# A nanobody against the sheet face of CyaY

A tryptophan lies among the β-strands of the site on CyaY, an iron-sulfur cluster assembly protein from Alphaproteobacteria. Around it are small hydrophobic and polar side chains, with charged residues farther out. The binder designed against this surface is a nanobody of 126 residues.

Target sequence: MDEATFDKLADATLKALMAEIEDGVADGIEDIDLQGSVLTIELEDGGTYVINKHAANKEIWLSSPKSGAAHYAFDPASGRWQPTRGGADLHAVLSAEFSAIAGAAVELAPVAPGSRG

Starting nanobody: EVQLVESGGGLVQPGGSLRLSCAASGFDFDYYFMSWVRQAPGKGLEWIGRILNEGYTQYNPSLKSLVTISRDNSKNTLYLQMNSLRAEDTATYYCAREPFGTPKDPGRIIGAIDYWGQGTTVTVSS

This is the structural model for those sequences.
């Protein structure tokens, strides 16, 4: 994947996450903002999620108040942002953590790739 | 072990500029947000600003026009550029590592910092 294709896919992923979290998470969030490709989600308890992109590595970077830091690369075969050091994919991690925050099931859909996937 | 070592402090004339450096070791520097904090003689801690793991910055609004924070992840180094220095900017300047999920509010950031450098002293005097 070239850097331009990565940028489009990562930006689409961040925009979709913002929209789904705004719409689907009823409780526990103080604020959500996407500025300069940095998605920031402030929790009512004071913890802060930061999800951003790193263009040179073609990665999405997560800083979670619950699970810590992780880096994700897009896997065209699965259509998912897979962790570079093992574990669950980006959307699985966020779905589980926001379900706990909201006290209700939250399911965040992966962004469909621009090509097949 | 985690180490943060500031350098570049010293005596500078009013209106002058100074660039501080912080050498980081013992952790994955590019995973962490970093802060600069200062303490003037006889005063409390003042948060200057932070820089996210990939380089996005946030500043104390009262200092925003005077400072620029940058990082070089390939060198594990954090920087603070200060311009148009005044006597009021005389302080010890600290490099600080934020734990994951640190709150956005400046007062809560300082309380959450898990590692501090030793500080470097800047004196602004004619």
């Amino acid at each position: 994947m070239d850097e331009a294709t990565f940028d489009k896919l990562a930006d689409a992923t961040l925009k979709a996450l913002m929209a789904e979290i705004e719409d689907g998470v009823a409780d526990g969030i103080e604020d959500i903002d996407l500025q300069g490709s940095v998605l920031t989600i402030e929790l009512e308890d004071g913890g802060t999620y930061v999800i951003n992109k790193h263009a040179a590595n073609k990665e999405i970077w997560l800083s979670s108040p619950k699970s810590g830091a992780a880096h994700y690369a897009f896997d065209p075969a699965s259509g998912r942002w897979q962790p570079t050091r093992g574990g669950a994919d980006l959307h699985a991690v966020l779905s589980a953590e926001f379900s706990a925050i909201a006290g209700a099931a939250v399911e965040l859909a992966p962004v469909a790739p621009g090509s097949r996937g | 072990e985690v180490q943060l070592v500031e350098s570049g402090g010293g005596l500078v004339q009013p209106g002058g500029s100074l660039r501080l450096s912080c050498a980081a070791s013992g952790f994955d520097f590019d995973y962490y947000f970093m802060s600069w904090v200062r303490q003037a003689p006889g005063k409390g801690l003042e948060w200057i600003g932070r820089i996210l793991n990939e380089g996005y910055t946030q500043y104390n609004p009262s200092l925003k026009s005077l400072v620029t924070i940058s990082r070089d992840n390939s060198k594990n180094t954090l920087y603070l550029q200060m311009n148009s220095l005044r006597a009021e900017d005389t302080a010890t300047y600290y490099c600080a590592r934020e734990p994951f999920g640190t709150p956005k509010d400046p007062g809560r950031i300082i309380g959450a910092i898990d590692y501090w450098g030793q500080g470097t002293t800047v004196t602004v005097s004619s």

All structures and outcomes here are computed, and none has been confirmed by experiment. Each step makes one mutation in the running best, which at first is the starting nanobody. Residues are numbered sequentially along each chain, not by an antibody scheme.

## The CDR1 and CDR3 contacts

Step 1. Binder Y31, in CDR1, rests against target A69, H71 and R85 and hydrogen-bonds to R85. Would dropping Y31W from the panel mean missing a better binder?

Prediction: No, binding is expected to decline sharply. The variant has no reliable placement on the target, so its contacts are unknown. Tryptophan is also aromatic, but its larger ring system may be unable to reproduce tyrosine's fit and hydrogen bond.

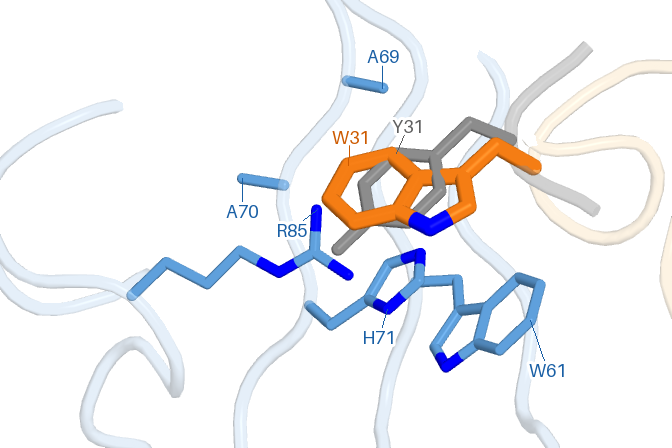
Y31W beside target W61, A69, A70, H71 and R85, with the old side chain in gray, the new one in orange and target residues in blue. Here and below, any dashes link polar atoms that lie close in one sampled model; only those that persist from model to model count as bonds in the text.

Step 2. Binder G101, in CDR3, forms a backbone-to-backbone hydrogen bond with T48 in a target strand. How would you characterise the effect of G101L?

Prediction: Strongly unfavourable, with no dependable model of the complex. Glycine allows close approach and unusual backbone angles, so leucine probably crowds the strand or bends the loop away from it.

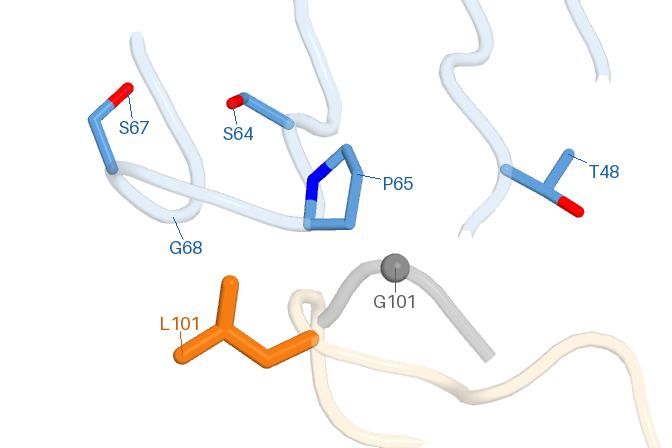
G101L with target T48, S64, P65, S67 and G68.

Step 3. Y31V puts a short, branched side chain where the binder's tyrosine meets target A69, H71 and R85. In what direction, if any, would binding move?

Prediction: Far downward, and the computed pose is uncertain. Valine is hydrophobic, but it likely lacks the reach to cover this patch, and its side chain cannot hydrogen-bond.

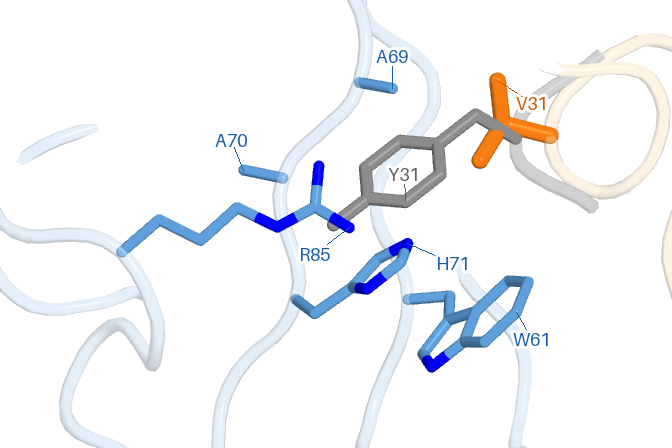
Y31V with target W61, A69, A70, H71 and R85.

Step 4. Binder K104, in CDR3, lies against target E42. Would leaving out K104F mean overlooking a better binder?

Prediction: No, modelled binding is much weaker, and no convincing arrangement of the two proteins emerges. Replacing a positive charge with a nonpolar ring beside a glutamate plausibly removes a useful attraction.

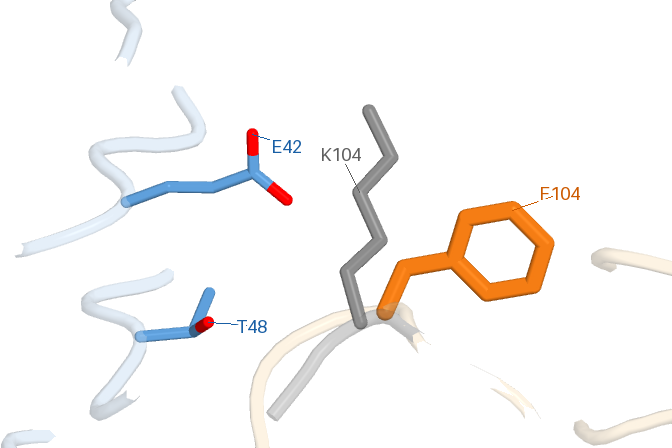
K104F laid onto the earlier design's pose, with target E42 and T48.

Step 5. Binder R108, also in CDR3, only grazes target G46. What effect would R108Y have on binding?

Prediction: Computed binding suffers badly, and the nanobody cannot be placed with confidence. So faint an original contact does not explain the loss, although the arginine might contribute through its charge or by supporting the loop.

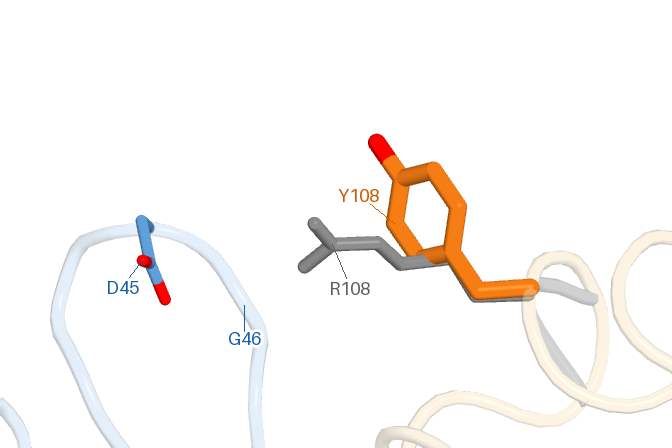
R108Y with target D45 and G46.

Step 6. Y31A trims the binder side chain that covers target A69, H71 and R85 to a methyl group. Which way, if either, would binding go?

Prediction: Steeply downward, leaving no trustworthy pose. Alanine is unlikely to clash, so the predicted loss suggests that the tyrosine supplies interactions the complex needs.

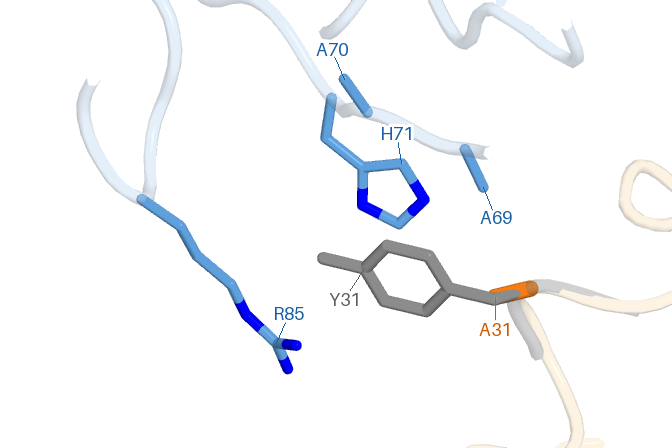
Y31A laid onto the earlier design's pose, with target A69, A70, H71 and R85.

Step 7. Y31R exchanges the same tyrosine, hydrogen-bonded to target R85, for a long, charged side chain. Would discarding it cost us a better binder?

Prediction: No, binding is expected to fall a long way, and the modelled complex is unreliable. Arginine has reach but no aromatic ring, and its positive charge may be repelled by target R85.

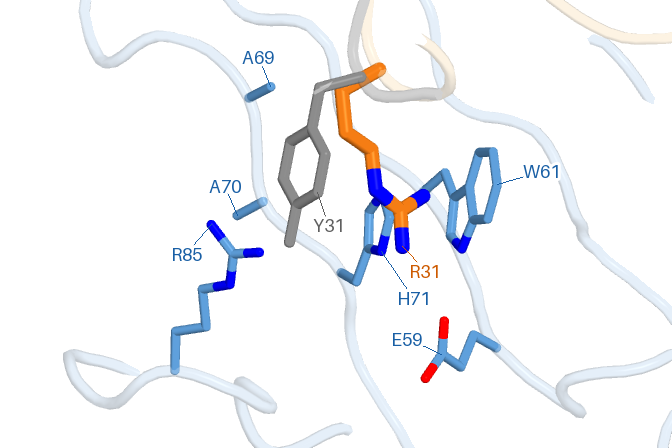
Y31R laid onto the earlier design's pose, with target E59, W61, A69, A70, H71 and R85.

Step 8. Binder T102, in CDR3, makes only glancing contact with target T48. How would you describe the effect of T102H?

Prediction: Very unfavourable, with no settled binding geometry in the model. The contacts offer little explanation. One possibility is that histidine disturbs the loop next to binder G101 and its backbone hydrogen bond.

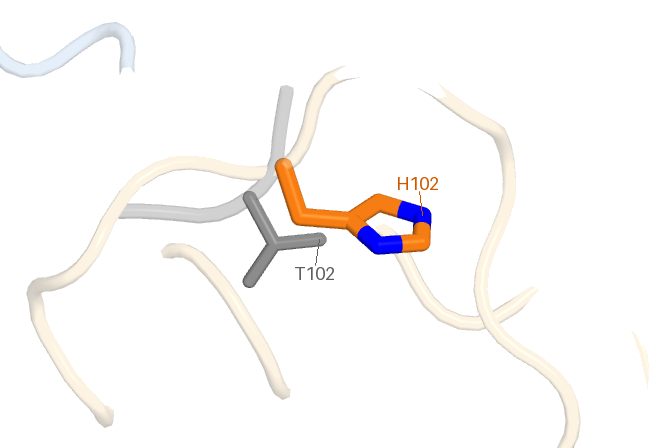
T102H, with no target residue near enough to be drawn.

Step 9. K104Y replaces the binder lysine beside target E42 with a ring that carries a hydroxyl. In what direction, if any, would this shift binding?

Prediction: Sharply downward, without a credible computed pose. A hydroxyl can hydrogen-bond to glutamate, but here it appears to be no substitute for a flexible, positively charged side chain.

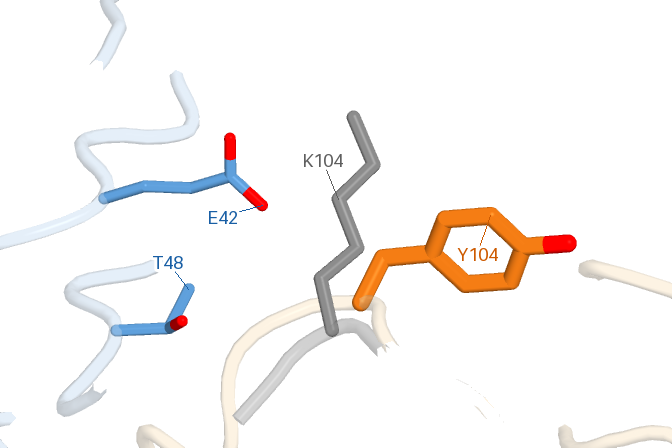
K104Y laid onto the earlier design's pose, with target E42 and T48.

## CDR2 against the sheet

Step 10. Binder E54 hydrogen-bonds to target N52 and sits against target N52, H54 and W61. Would dropping E54I mean passing over a better binder?

Prediction: No, predicted binding declines greatly, and the variant's position on the target is uncertain. Isoleucine might seem a good neighbour for tryptophan, but this partly polar patch probably favors a side chain that can hydrogen-bond.

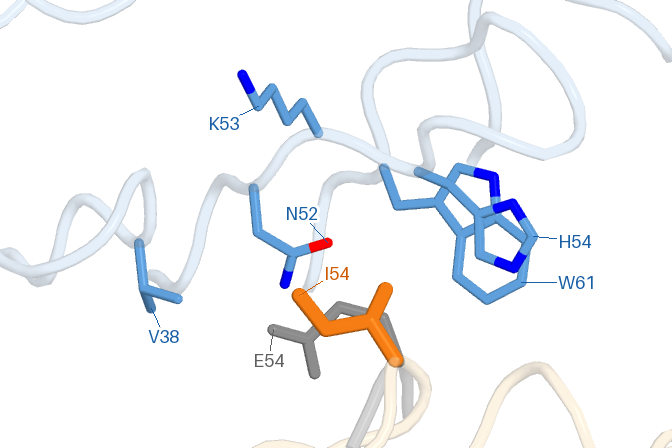
E54I with target V38, N52, K53, H54 and W61.

Step 11. Binder Y56, in CDR2, leans on target V38. How would you characterise the effect of Y56N?

Prediction: Favourable, as modelled binding improves. Binder N56 still lies against target V38, so the contacts do not explain the gain. The smaller polar side chain may simply be easier to accommodate. Y56N is carried forward into the running best.

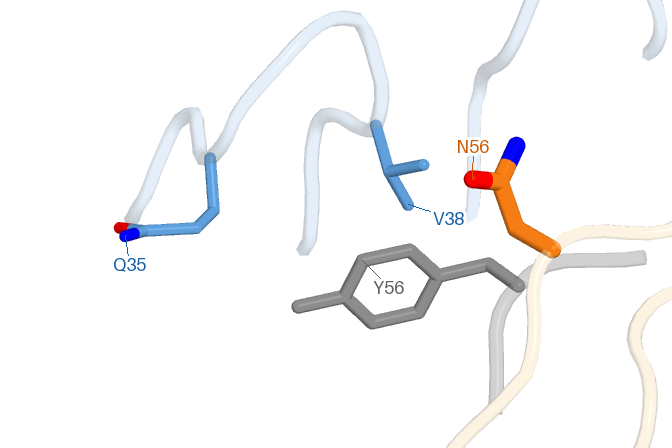
Y56N with target Q35 and V38.

## CDR3 and CDR2 at the charged and polar patches

Step 12. With N56 in place, binder K104 still touches target E42. Which way, if either, would K104F move binding in this background?

Prediction: Far downward, and again no pose can be trusted. The change in CDR2 does not rescue the phenylalanine, presumably because the positive charge beside the glutamate is still missing.

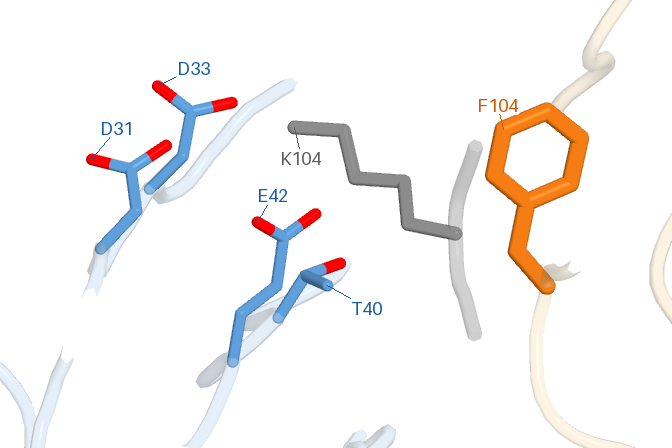
K104F with target D31, D33, T40 and E42.

Step 13. Binder N53, in CDR2, hydrogen-bonds to target N52 and rests on the site's tryptophan, W61. Would setting N53V aside mean missing a better binder?

Prediction: No, computed binding is much poorer, with no well-defined complex. Valine is close to asparagine in size but has no amide, so it may forfeit the hydrogen bond. Its branching could also strain the loop.

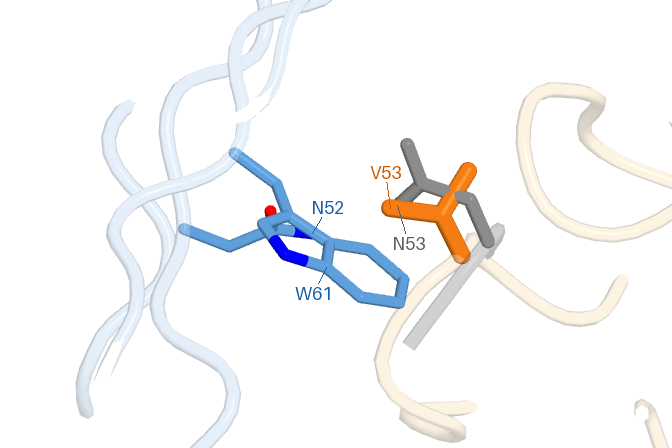
N53V laid onto the earlier design's pose, with target N52 and W61.

Step 14. K104R swaps the binder lysine next to target E42 for arginine. What effect would this have on binding?

Prediction: Highly favourable, with a large gain in modelled binding. Binder R104 forms salt bridges with target D31, D33 and E42 and lies against target T40. Arginine keeps the positive charge and spreads it over a broad, flat guanidinium group, which likely lets it engage more of the acidic cluster than lysine can. K104R joins Y56N in the running best.

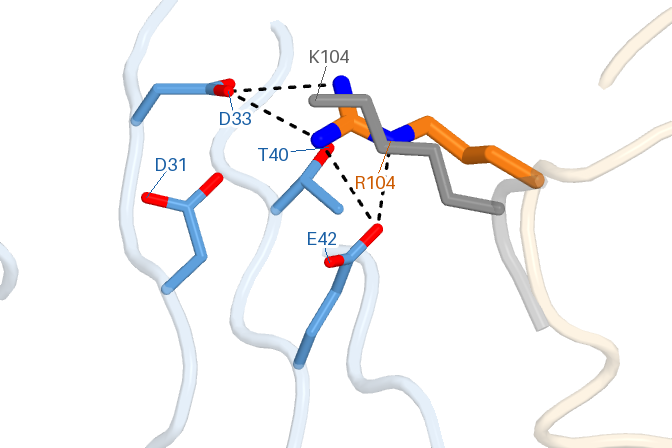
K104R with target D31, D33, T40 and E42.

Step 15. R104G removes the binder side chain that pairs with target D31, D33 and E42 and touches T40. In what direction, if any, would binding move?

Prediction: Steeply downward, and the model finds no secure placement. Since glycine fares badly as the aromatic rings do, bulk alone is an unlikely explanation. The variants together point to a need for positive charge on a long side chain.

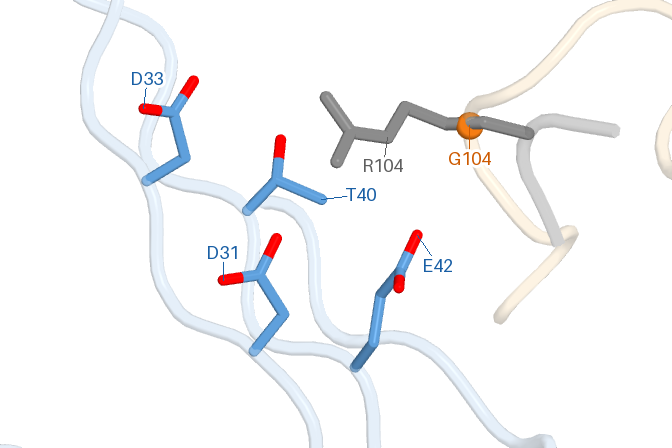
R104G with target D31, D33, T40 and E42.

## The aromatic side chains of CDR1

Step 16. Binder F33 sits on target V50 and S63. Would removing F33L from the panel mean losing a better binder?

Prediction: No, binding is expected to weaken greatly. Binder L33 only brushes target V50 and no longer meets S63. Binder D30 gains a contact with target W61, but this apparently does not compensate. The flat phenyl ring probably covers this part of the sheet more fully than leucine.

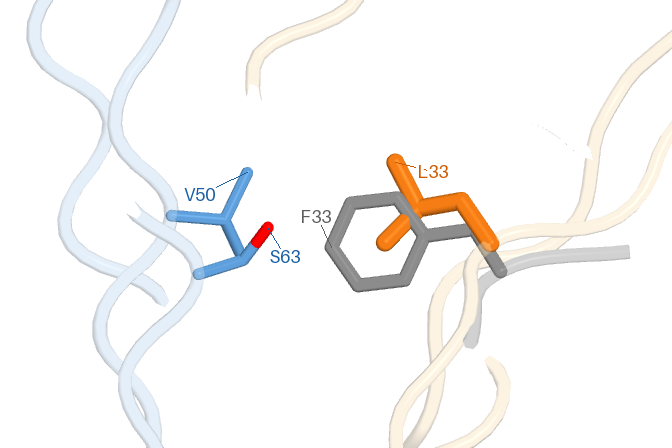
F33L with target V50 and S63.

Step 17. In the running best, binder Y31 contacts target A69, A70, H71 and R85 and hydrogen-bonds to R85. How would you characterise the effect of Y31F?

Prediction: Strongly unfavourable for computed binding. Binder F31 keeps its ring against target A69, H71 and R85, but the hydrogen bond and the A70 contact are gone. Only the hydroxyl has been removed, which suggests that its bond to target R85 matters a great deal.

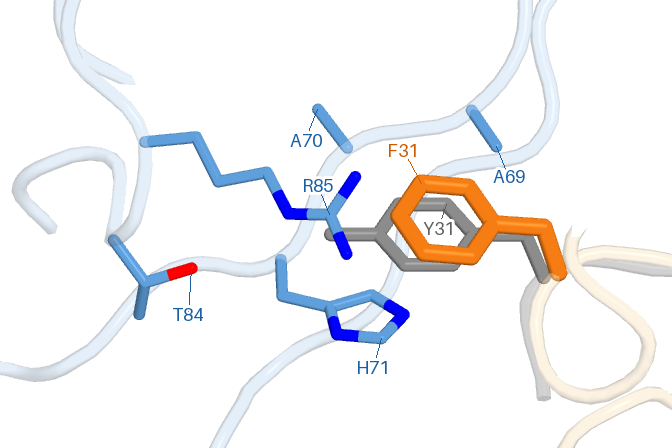
Y31F with target A69, A70, H71, T84 and R85.

## The whole interface

The best design overall carries Y56N and K104R. It is predicted to bind far better than the starting nanobody, although confidence in its modelled interface is only moderate.

Final nanobody: EVQLVESGGGLVQPGGSLRLSCAASGFDFDYYFMSWVRQAPGKGLEWIGRILNEGNTQYNPSLKSLVTISRDNSKNTLYLQMNSLRAEDTATYYCAREPFGTPRDPGRIIGAIDYWGQGTTVTVSS

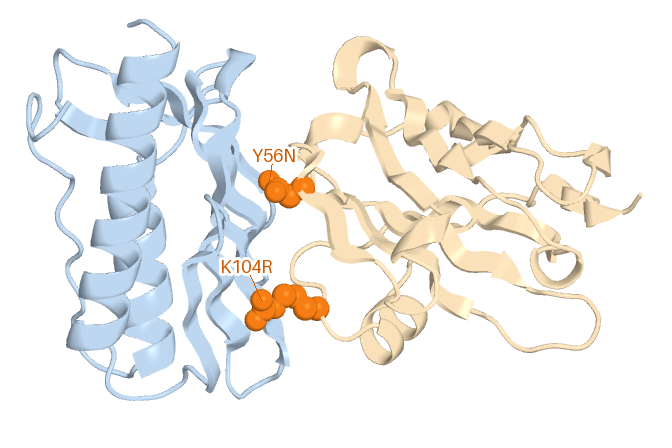
The whole final complex, with the target in pale blue, the binder in pale orange and the side chains that differ from the start as orange spheres.

In CDR3, the predictions favor arginine at binder position 104, facing the acidic cluster of target D31, D33 and E42. Lysine serves much less well, and phenylalanine, tyrosine and glycine are best avoided. They also favor keeping binder G101, whose backbone pairs with target T48. Light contact is no guarantee that a position is free to change, since T102H and R108Y both bring large predicted losses.

In CDR1, the preference is for aromatic side chains. Binder position 31 appears to need both the ring and the hydroxyl of tyrosine against target A69, H71 and R85, as the smaller, larger and charged replacements all fare poorly. At binder position 33, phenylalanine is preferred to leucine over target V50 and S63.

In CDR2, the predictions favor polar side chains. Binder N53 and E54 hydrogen-bond to target N52 while resting on target W61, and asparagine is preferred to tyrosine at binder position 56. Branched hydrophobic residues at binder positions 53 and 54 are disfavored, even beside the target's tryptophan.